Interviewer: The target is thymidylate synthase ThyX: MYSKLIKTIGTWQDVATAANTTVHKSECLKEPSSKWKRKLLLAEHSPIRNLIFVITMYDLPSWVSVHFVRHKIGVEHFVSTQRTDRTGKDRNLLPQNEPVTHQLTINAQAIINISRKRLCTNASPETREAWKSVLETIKASQPELYSVCVPECVYRGFCPEMKCCGFVASEKFKNDIELYRKFLDVKEVGNC
The starting design is a 63-residue minibinder: SALARLLRWRTRSFIRTVQEAIAENERRKREDPDFTEEDDKEAEAHIPQMGKNFLGAIKRVLQ

Predicted complex (target, then binder):
């Protein structure tokens, strides 16, 4: 199971231009700073939805794909099966873990939202690893976006679940929440 | 201080989380034909549990 970034649609200039509309400023031609990007991502301002990614998950168990298609806001799903019965075998015997190819057309806000739900320890290990592979495809080009894609308990600072998995008591949680928190102390959102 | 900012952030986050849970439950009552009285009872029980989890997180920060 692995993922690939197929295409990026939109730029940080598109985001900055949309953000400038609310303050009657002209189009922004300059690439925003990393600090500005992080402020906007942490605030979850609607202009971040102008960042759109086409990402394909390969060799995904079909039951994991079914879990991902439940996320409907800011994402379109395109799922196909790898069918061995094209070689003449009986289709009625295909297992629930049959590998699928699952493509996402997904905006930055949806990536953040899915990360909160699917990186949690209460999600299945297969679902967590699949989503981590998706996030790895954007890490190099979108380090700011990658840095805010955290599980629910890191985002909230406590476990919001009825049954706590205990991750919030771990040293890893302590480090993850400290890293996430570094960017929450911004008081103003600049533009380019 | 860094500790004060951390405590303020966690407190604001907890309040927002509770507000979101209440708003989602009210939305489901209005819009979800499959929403049951048992679902409503589960949502009401969830808020005190979130409070316990939040206080545990605060206690760990203060240690």
């Amino acid at each position: 199971m692995y993922s690939k970034l197929i295409k990026t649609i939109g730029t940080w200039q598109d985001v900055a231009t949309a953000a400038n509309t609310t303050v009657h400023k002209s189009e922004c031609l300059k690439e925003p700073s990393s600090k500005w990007k992080r402020k906007l991502l942490l605030a979850e301002h609607s202009p971040i939805r102008n960042l759109i990614f086409v990402i394909t998950m390969y060799d995904l168990p079909s039951w994991v794909s079914v879990h991902f298609v439940r996320h409907k806001i800011g994402v379109e799903h395109f799922v196909s099966t790898q069918r061995t019965d094209r070689t003449g075998k009986d289709r009625n015997l295909l297992p629930q873990n049959e590998p699928v190819t699952h493509q996402l057309t997904i905006n930055a806000q949806a990536i953040i939202n899915i990360s909160r739900k699917r990186l949690c320890t209460n999600a299945s290990p297969e679902t967590r690893e699949a989503w981590k592979s998706v996030l790895e495809t954007i890490k190099a080009s979108q380090p700011e976006l990658y840095s805010v894609c955290v599980p629910e308990c890191v985002y909230r600072g406590f476990c919001p679940e009825m049954k706590c998995c205990g991750f919030v008591a771990s040293e890893k949680f302590k480090n993850d929440i400290e890293l996430y928190r570094k960017f929450l102390d911004v008081k103003e959102v600049g533009n380019c | 201080s860094a500790l004060a900012r951390l405590l303020r952030w966690r407190t604001r986050s907890f309040i927002r989380t509770v507000q979101e849970a209440i708003a989602e439950n009210e939305r489901r009552k209005r819009e979800d034909p499959d929403f049951t009285e048992e679902d409503d009872k589960e949502a009401e029980a969830h808020i005190p549990q979130m409070g316990k989890n939040f206080l545990g997180a605060i206690k760990r920060v203060l240690q």
Every structure and every outcome discussed here is computed, and none has been measured. The first design makes two replacements in the binder, glutamate 20 to tryptophan and arginine 60 to valine. How does it fare?

Designer: It ranks worse, so the starting design remains the reference. There, Glu20 on helix 1 forms a salt bridge with the target's Arg156, and Arg60 on helix 2 lies against the target's Val168 and Ala169. The variant has no reliably predicted pose, so its new contacts are unknown. A likely factor is that tryptophan has no charge to pair with Arg156, but the two replacements can't be separated.

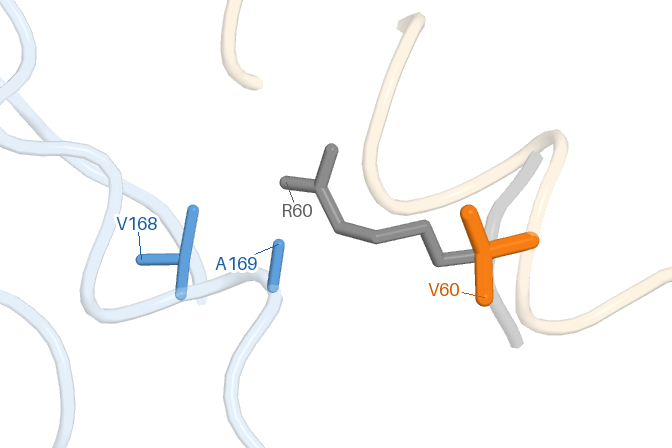
Arginine 60 to valine, laid onto the earlier design's pose, near target residues Val168 and Ala169; the old side chain is gray, the new one orange and the target blue. Only one of the repeated predictions is pictured each time, with dashes for its possible hydrogen bonds; only those that persist from model to model count as bonds in the text.

Interviewer: The next design stays on helix 1, with phenylalanine 14 to glutamate and threonine 17 to isoleucine. What happens?

Designer: Predicted binding is much weaker, and the reference is unchanged. Phe14 packs against the target's Phe158, while Thr17 touches Phe158 and Arg156 and also hydrogen-bonds to Arg156. The variant's own placement is uncertain. Glutamate probably suits Phe158 poorly, since it puts a charge where two aromatic rings met.

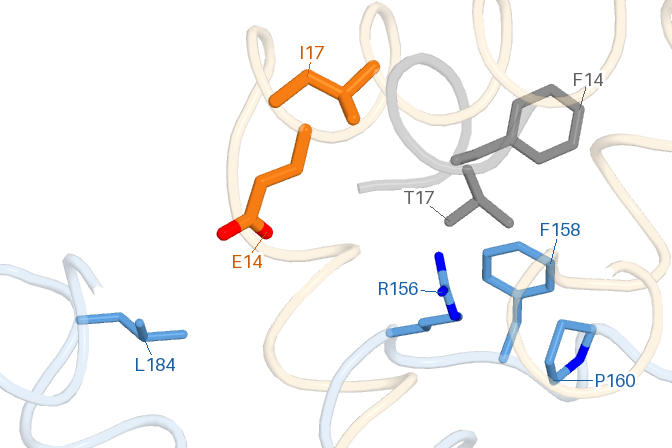
Phenylalanine 14 to glutamate and threonine 17 to isoleucine, laid onto the earlier design's pose, with target residues Arg156, Phe158, Pro160 and Leu184.

Interviewer: Now one replacement on each helix: serine 13 to lysine and asparagine 53 to methionine. Does the reference change?

Designer: No, this design is far inferior by the score. In the reference, the Ser13 side chain hydrogen-bonds to the backbone of the target's Arg156. Asn53 does the same with the backbones of Cys159 and Glu161, and rests on Cys159 too. No dependable pose shows what replaces these contacts. One plausible cost is that methionine's side chain is a poor substitute for asparagine's hydrogen bonds.

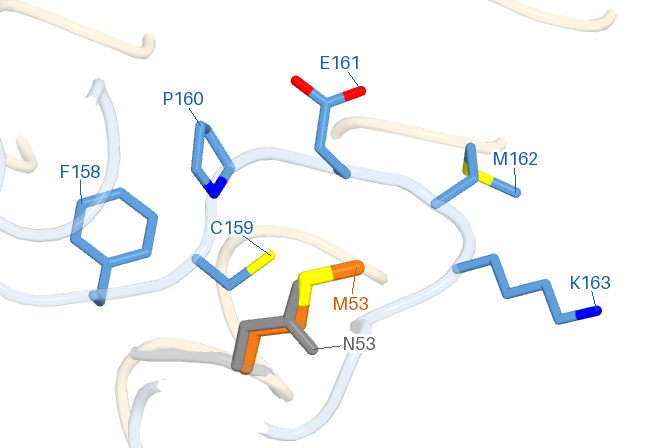
Asparagine 53 to methionine, laid onto the earlier design's pose, among target residues Phe158 to Lys163.

Interviewer: Serine 13 comes up again, this time to aspartate, together with glutamine 49 to alanine. How does that compare?

Designer: The pair is expected to hurt, and the reference holds. Ser13 again stands to lose its hydrogen bond to the Arg156 backbone, and Gln49, on helix 2, its packing on the target's Met162. The model isn't confident about where the variant sits. Alanine is smaller than glutamine, so it may simply cover less of Met162.

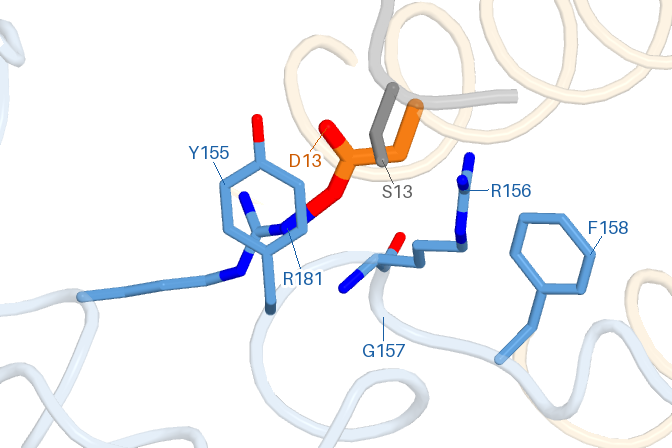
Serine 13 to aspartate, with target residues Tyr155, Arg156, Gly157, Phe158 and Arg181.

Interviewer: What about serine 13 to glutamate with threonine 17 to glutamine?

Designer: Predicted affinity decreases sharply, and the starting design is still the reference. Both original side chains meet the target at Arg156, Ser13 through the backbone and Thr17 through a hydrogen bond and packing. The new contacts can't be read with confidence. Both newcomers are larger than what they replace, which may be a poor fit in a closely packed stretch.

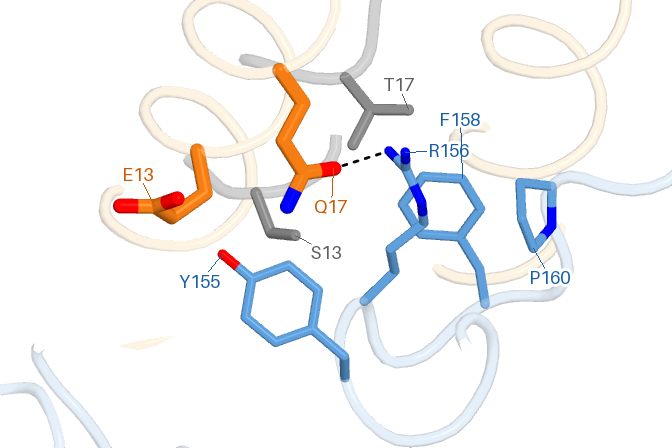
Serine 13 to glutamate and threonine 17 to glutamine, with target residues Tyr155, Arg156, Phe158 and Pro160.

Interviewer: Moving to helix 2, the next design has histidine 46 to valine and methionine 50 to lysine. What do the predictions say?

Designer: It ranks far worse, so nothing is carried forward. His46 hydrogen-bonds to the backbone of the target's Pro160 and packs on Met162, and Met50 lies against Phe158 and Pro160. The variant's pose is too unsure to list its contacts. Valine's side chain can't hydrogen-bond, and that may be part of the loss.

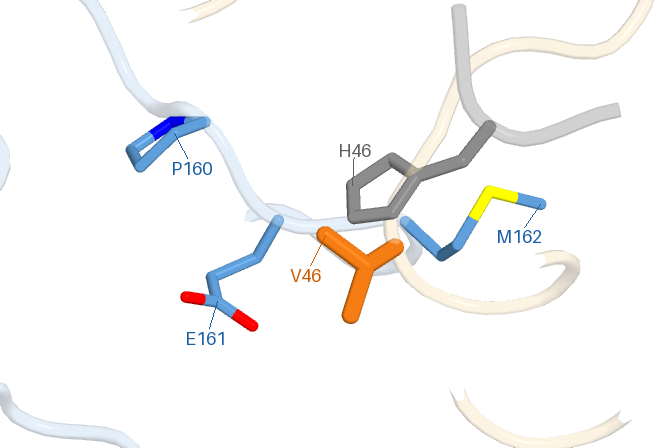
Histidine 46 to valine, laid onto the earlier design's pose, with target residues Pro160, Glu161 and Met162.

Interviewer: And glutamine 49 to glutamate with phenylalanine 54 to methionine?

Designer: This one is also much inferior by the score, and the reference stays put. Gln49 covers the target's Met162, and Phe54, further along helix 2, packs on Phe158. Again the model offers no trustworthy placement for the variant. Methionine is greasy but not aromatic, so it perhaps makes a weaker partner for Phe158.

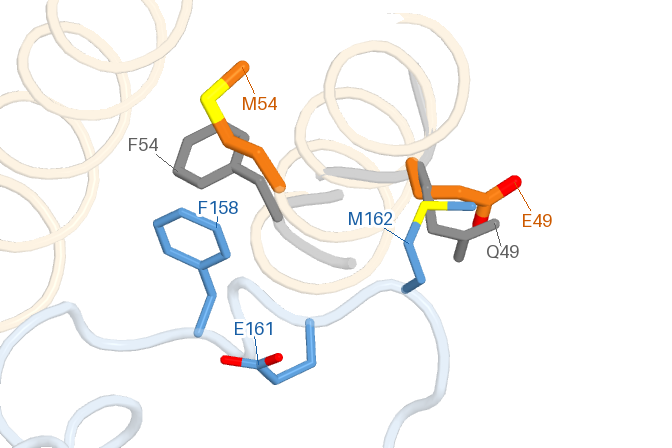
Glutamine 49 to glutamate and phenylalanine 54 to methionine, laid onto the earlier design's pose, with target residues Phe158, Glu161 and Met162.

Interviewer: Back on helix 1, consider arginine 5 to phenylalanine and threonine 17 to serine.

Designer: Predicted binding is far weaker, and the reference doesn't move. Arg5 forms a salt bridge with the target's Asp185, and Thr17 has its hydrogen bond and packing at Arg156, plus contact with Phe158. What the variant does instead is unclear. Phenylalanine carries no charge to answer Asp185, which may matter, though the milder-looking serine can't be cleared of blame.

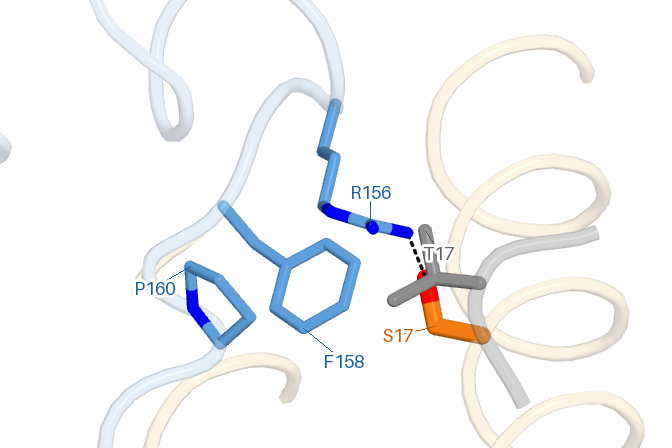
Threonine 17 to serine, with target residues Arg156, Phe158 and Pro160.

Interviewer: Suppose arginine 5 becomes histidine instead, and serine 13 becomes aspartate once more?

Designer: That design ranks far worse as well, leaving the reference as it was. The contacts at stake are the Arg5 salt bridge to Asp185 and the Ser13 hydrogen bond to the Arg156 backbone. The variant's pose isn't settled. Histidine is usually mostly uncharged near neutral pH, so it would be a weaker partner for Asp185.

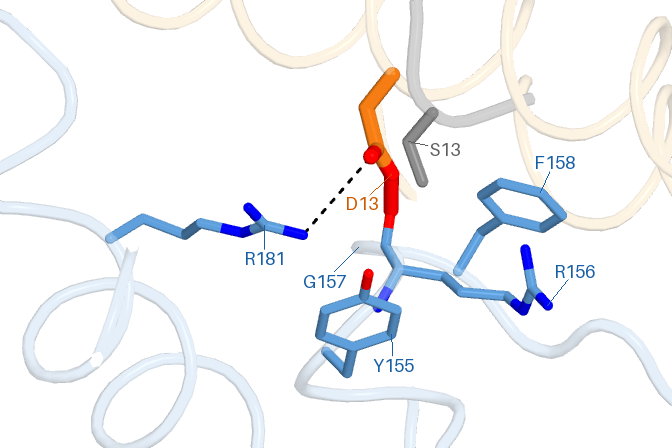
Serine 13 to aspartate, with target residues Tyr155, Arg156, Gly157, Phe158 and Arg181.

Interviewer: What if serine 13 goes to alanine, alongside glutamine 49 to arginine?

Designer: The combination is expected to hurt, so the starting design remains the reference. Alanine is small like serine but has no polar group to hydrogen-bond with the Arg156 backbone, a probable part of the cost. Arginine 49 brings a charge to the place where glutamine packs on Met162. With no confident pose, the shares can't be divided.

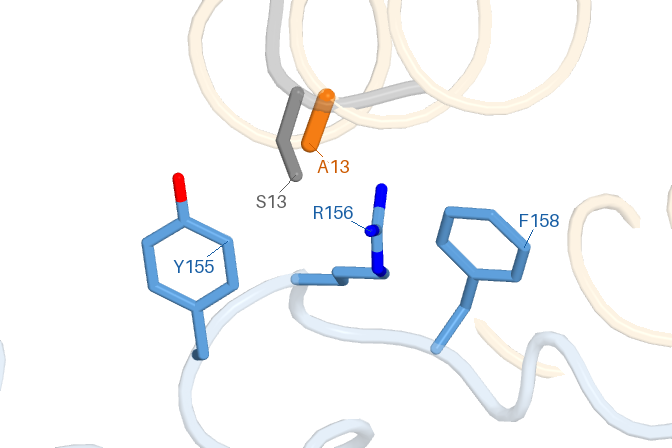
Serine 13 to alanine, with target residues Tyr155, Arg156 and Phe158.

Interviewer: The next design replaces two alanines: alanine 2 to glutamate on helix 1 and alanine 45 to lysine on helix 2. Neither has much contact with the target in the reference. What follows?

Designer: It ranks far better and becomes the new reference. Glu2 gains a salt bridge with the target's Arg181, where alanine had no steady contact, and these opposite charges are the likeliest visible reason. Lys45 only grazes Met162, just as alanine did. Asn53 loses its packing on Cys159. Since the two replacements arrive together, the credit stays shared.

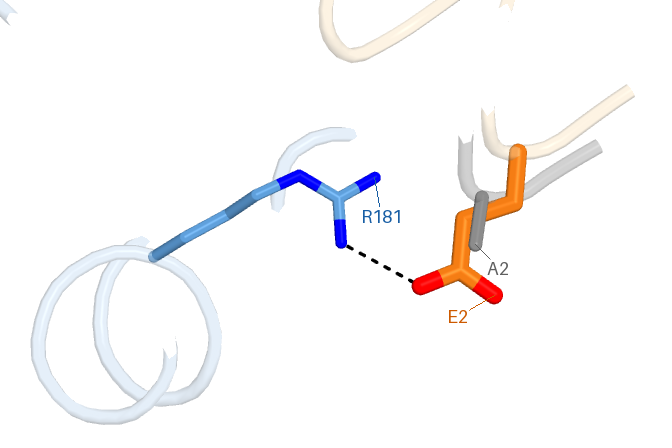
Alanine 2 to glutamate, with target residue Arg181.

Interviewer: On top of that reference come arginine 10 to methionine and phenylalanine 14 to tyrosine. Is there a change?

Designer: Yes, predicted affinity increases, and this design takes over as the reference. Arg10 had a side-chain hydrogen bond to the Gly157 backbone; Met10 packs on Gly157 and Ile177 instead. Tyr14 still packs on Phe158, remaining aromatic. Elsewhere, Asn53 regains Cys159 and Ala57 reaches Phe173, while Trp9 loses Ile177. Greasy contact with Ile177 may help, but neither replacement is tested alone.

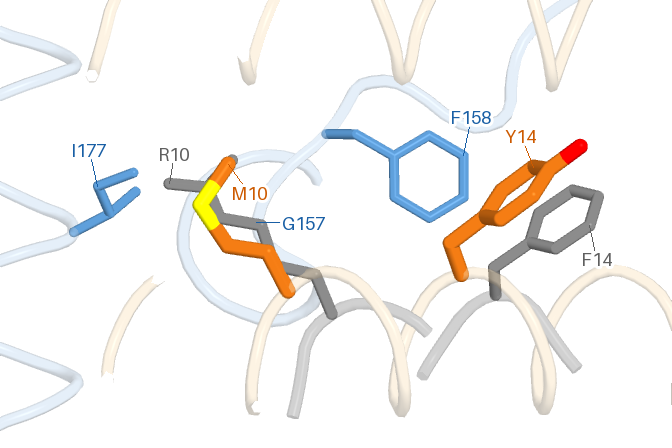
Arginine 10 to methionine and phenylalanine 14 to tyrosine, with target residues Gly157, Phe158 and Ile177.

Interviewer: Now glutamate 26 to arginine and glutamine 63 to serine, the latter in the loop at the chain's end.

Designer: The score is about level, so the reference is kept. Residue 26 has no steady contact with the target before or after, and residue 63 only brushes Lys174 in both cases. With so little touching the target, a flat result is unsurprising.

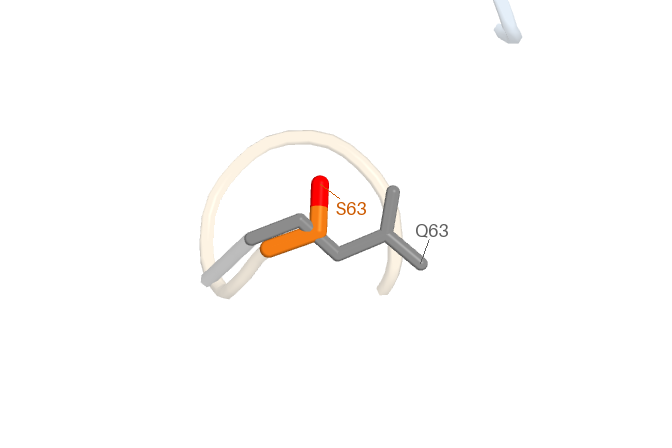
Glutamine 63 to serine, with no target residue close enough to be drawn.

Interviewer: How about lysine 45 to glutamate with arginine 60 to lysine?

Designer: Predicted affinity is essentially unchanged, and the reference stays. Lys60 keeps the salt bridge with the target's Glu171, probably because it keeps the positive charge. It loses packing on Val168, and its hydrogen bond shifts from the Ser170 backbone to that of Ala169. Glu45 still merely skims Met162, and Gln63 gains a hydrogen bond from its own backbone to Lys174.

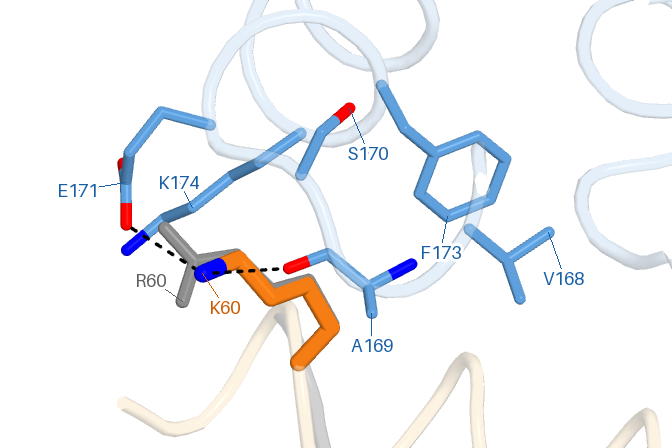
Arginine 60 to lysine, with target residues Val168, Ala169, Ser170, Glu171, Phe173 and Lys174.

Interviewer: And histidine 46 to tyrosine with asparagine 53 to leucine?

Designer: This design is far inferior by the score, and the reference stands. Tyr46 keeps the hydrogen bond to the Pro160 backbone and adds packing on Pro160. Leu53 packs on Cys159 and Cys164 but loses both of asparagine's hydrogen bonds, to the Cys159 and Glu161 backbones. That loss is the likelier cause, though the pair isn't separated. Arg16 also ends up near the like-charged Arg156.

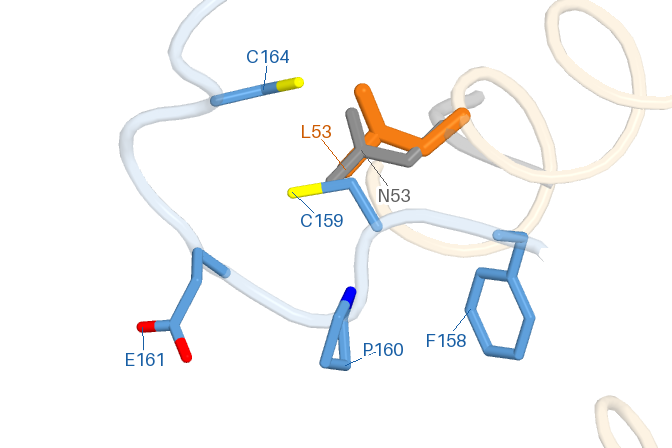
Asparagine 53 to leucine, with target residues Phe158, Cys159, Pro160, Glu161 and Cys164.

Interviewer: Which design is the overall best?

Designer: It is the one carrying glutamate 2, methionine 10, tyrosine 14 and lysine 45, and it ranks far better than the start: SELARLLRWMTRSYIRTVQEAIAENERRKREDPDFTEEDDKEAEKHIPQMGKNFLGAIKRVLQ

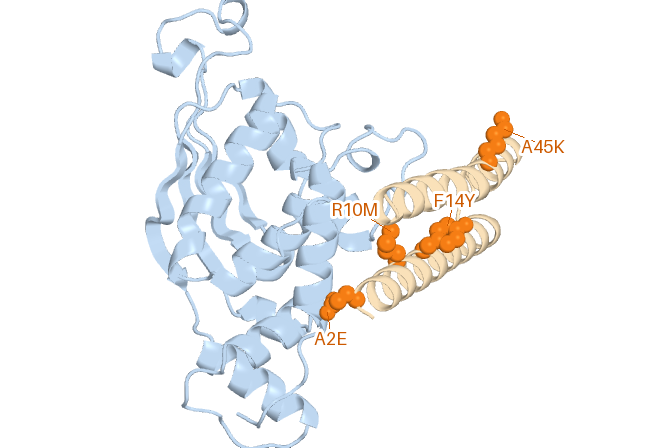
The whole final complex, with the target pale blue, the binder pale orange and the side chains that differ from the start as orange spheres.

Interviewer: So what does this target want from a binder?

Designer: The predictions favor two helices gripping the stretch from Arg156 to Met162. Around Phe158 they favor aromatic or greasy side chains: Phe or Tyr at 14, Met at 50, Phe at 54. A charge at 14 or 50 appears only in designs that rank far worse.

Beside that patch, small polar groups seem to matter. Ser13 and Thr17 meet Arg156, and every replacement tried at either position ranks worse or far worse, always with a partner. Asn53 is best kept for its hydrogen bonds to the loop backbone, since both greasy substitutes come with large losses. His46 and Gln49 also look worth keeping, with the same doubt about partners.

Charge belongs at the edges. Glu20 suits Arg156, and a positive residue at 60 suits Glu171. Glu2 arrives with a large gain, yet its salt bridge to Arg181 is absent from the final design's predicted contacts, so its role is less certain. Arg5 is similar: replacing it goes badly, but in the final design only its backbone hydrogen-bonds, to Arg181. Met10 looks favorable against Gly157 and Ile177. Positions 26, 45 and 63 seem tolerant, so changes there are expected to matter little.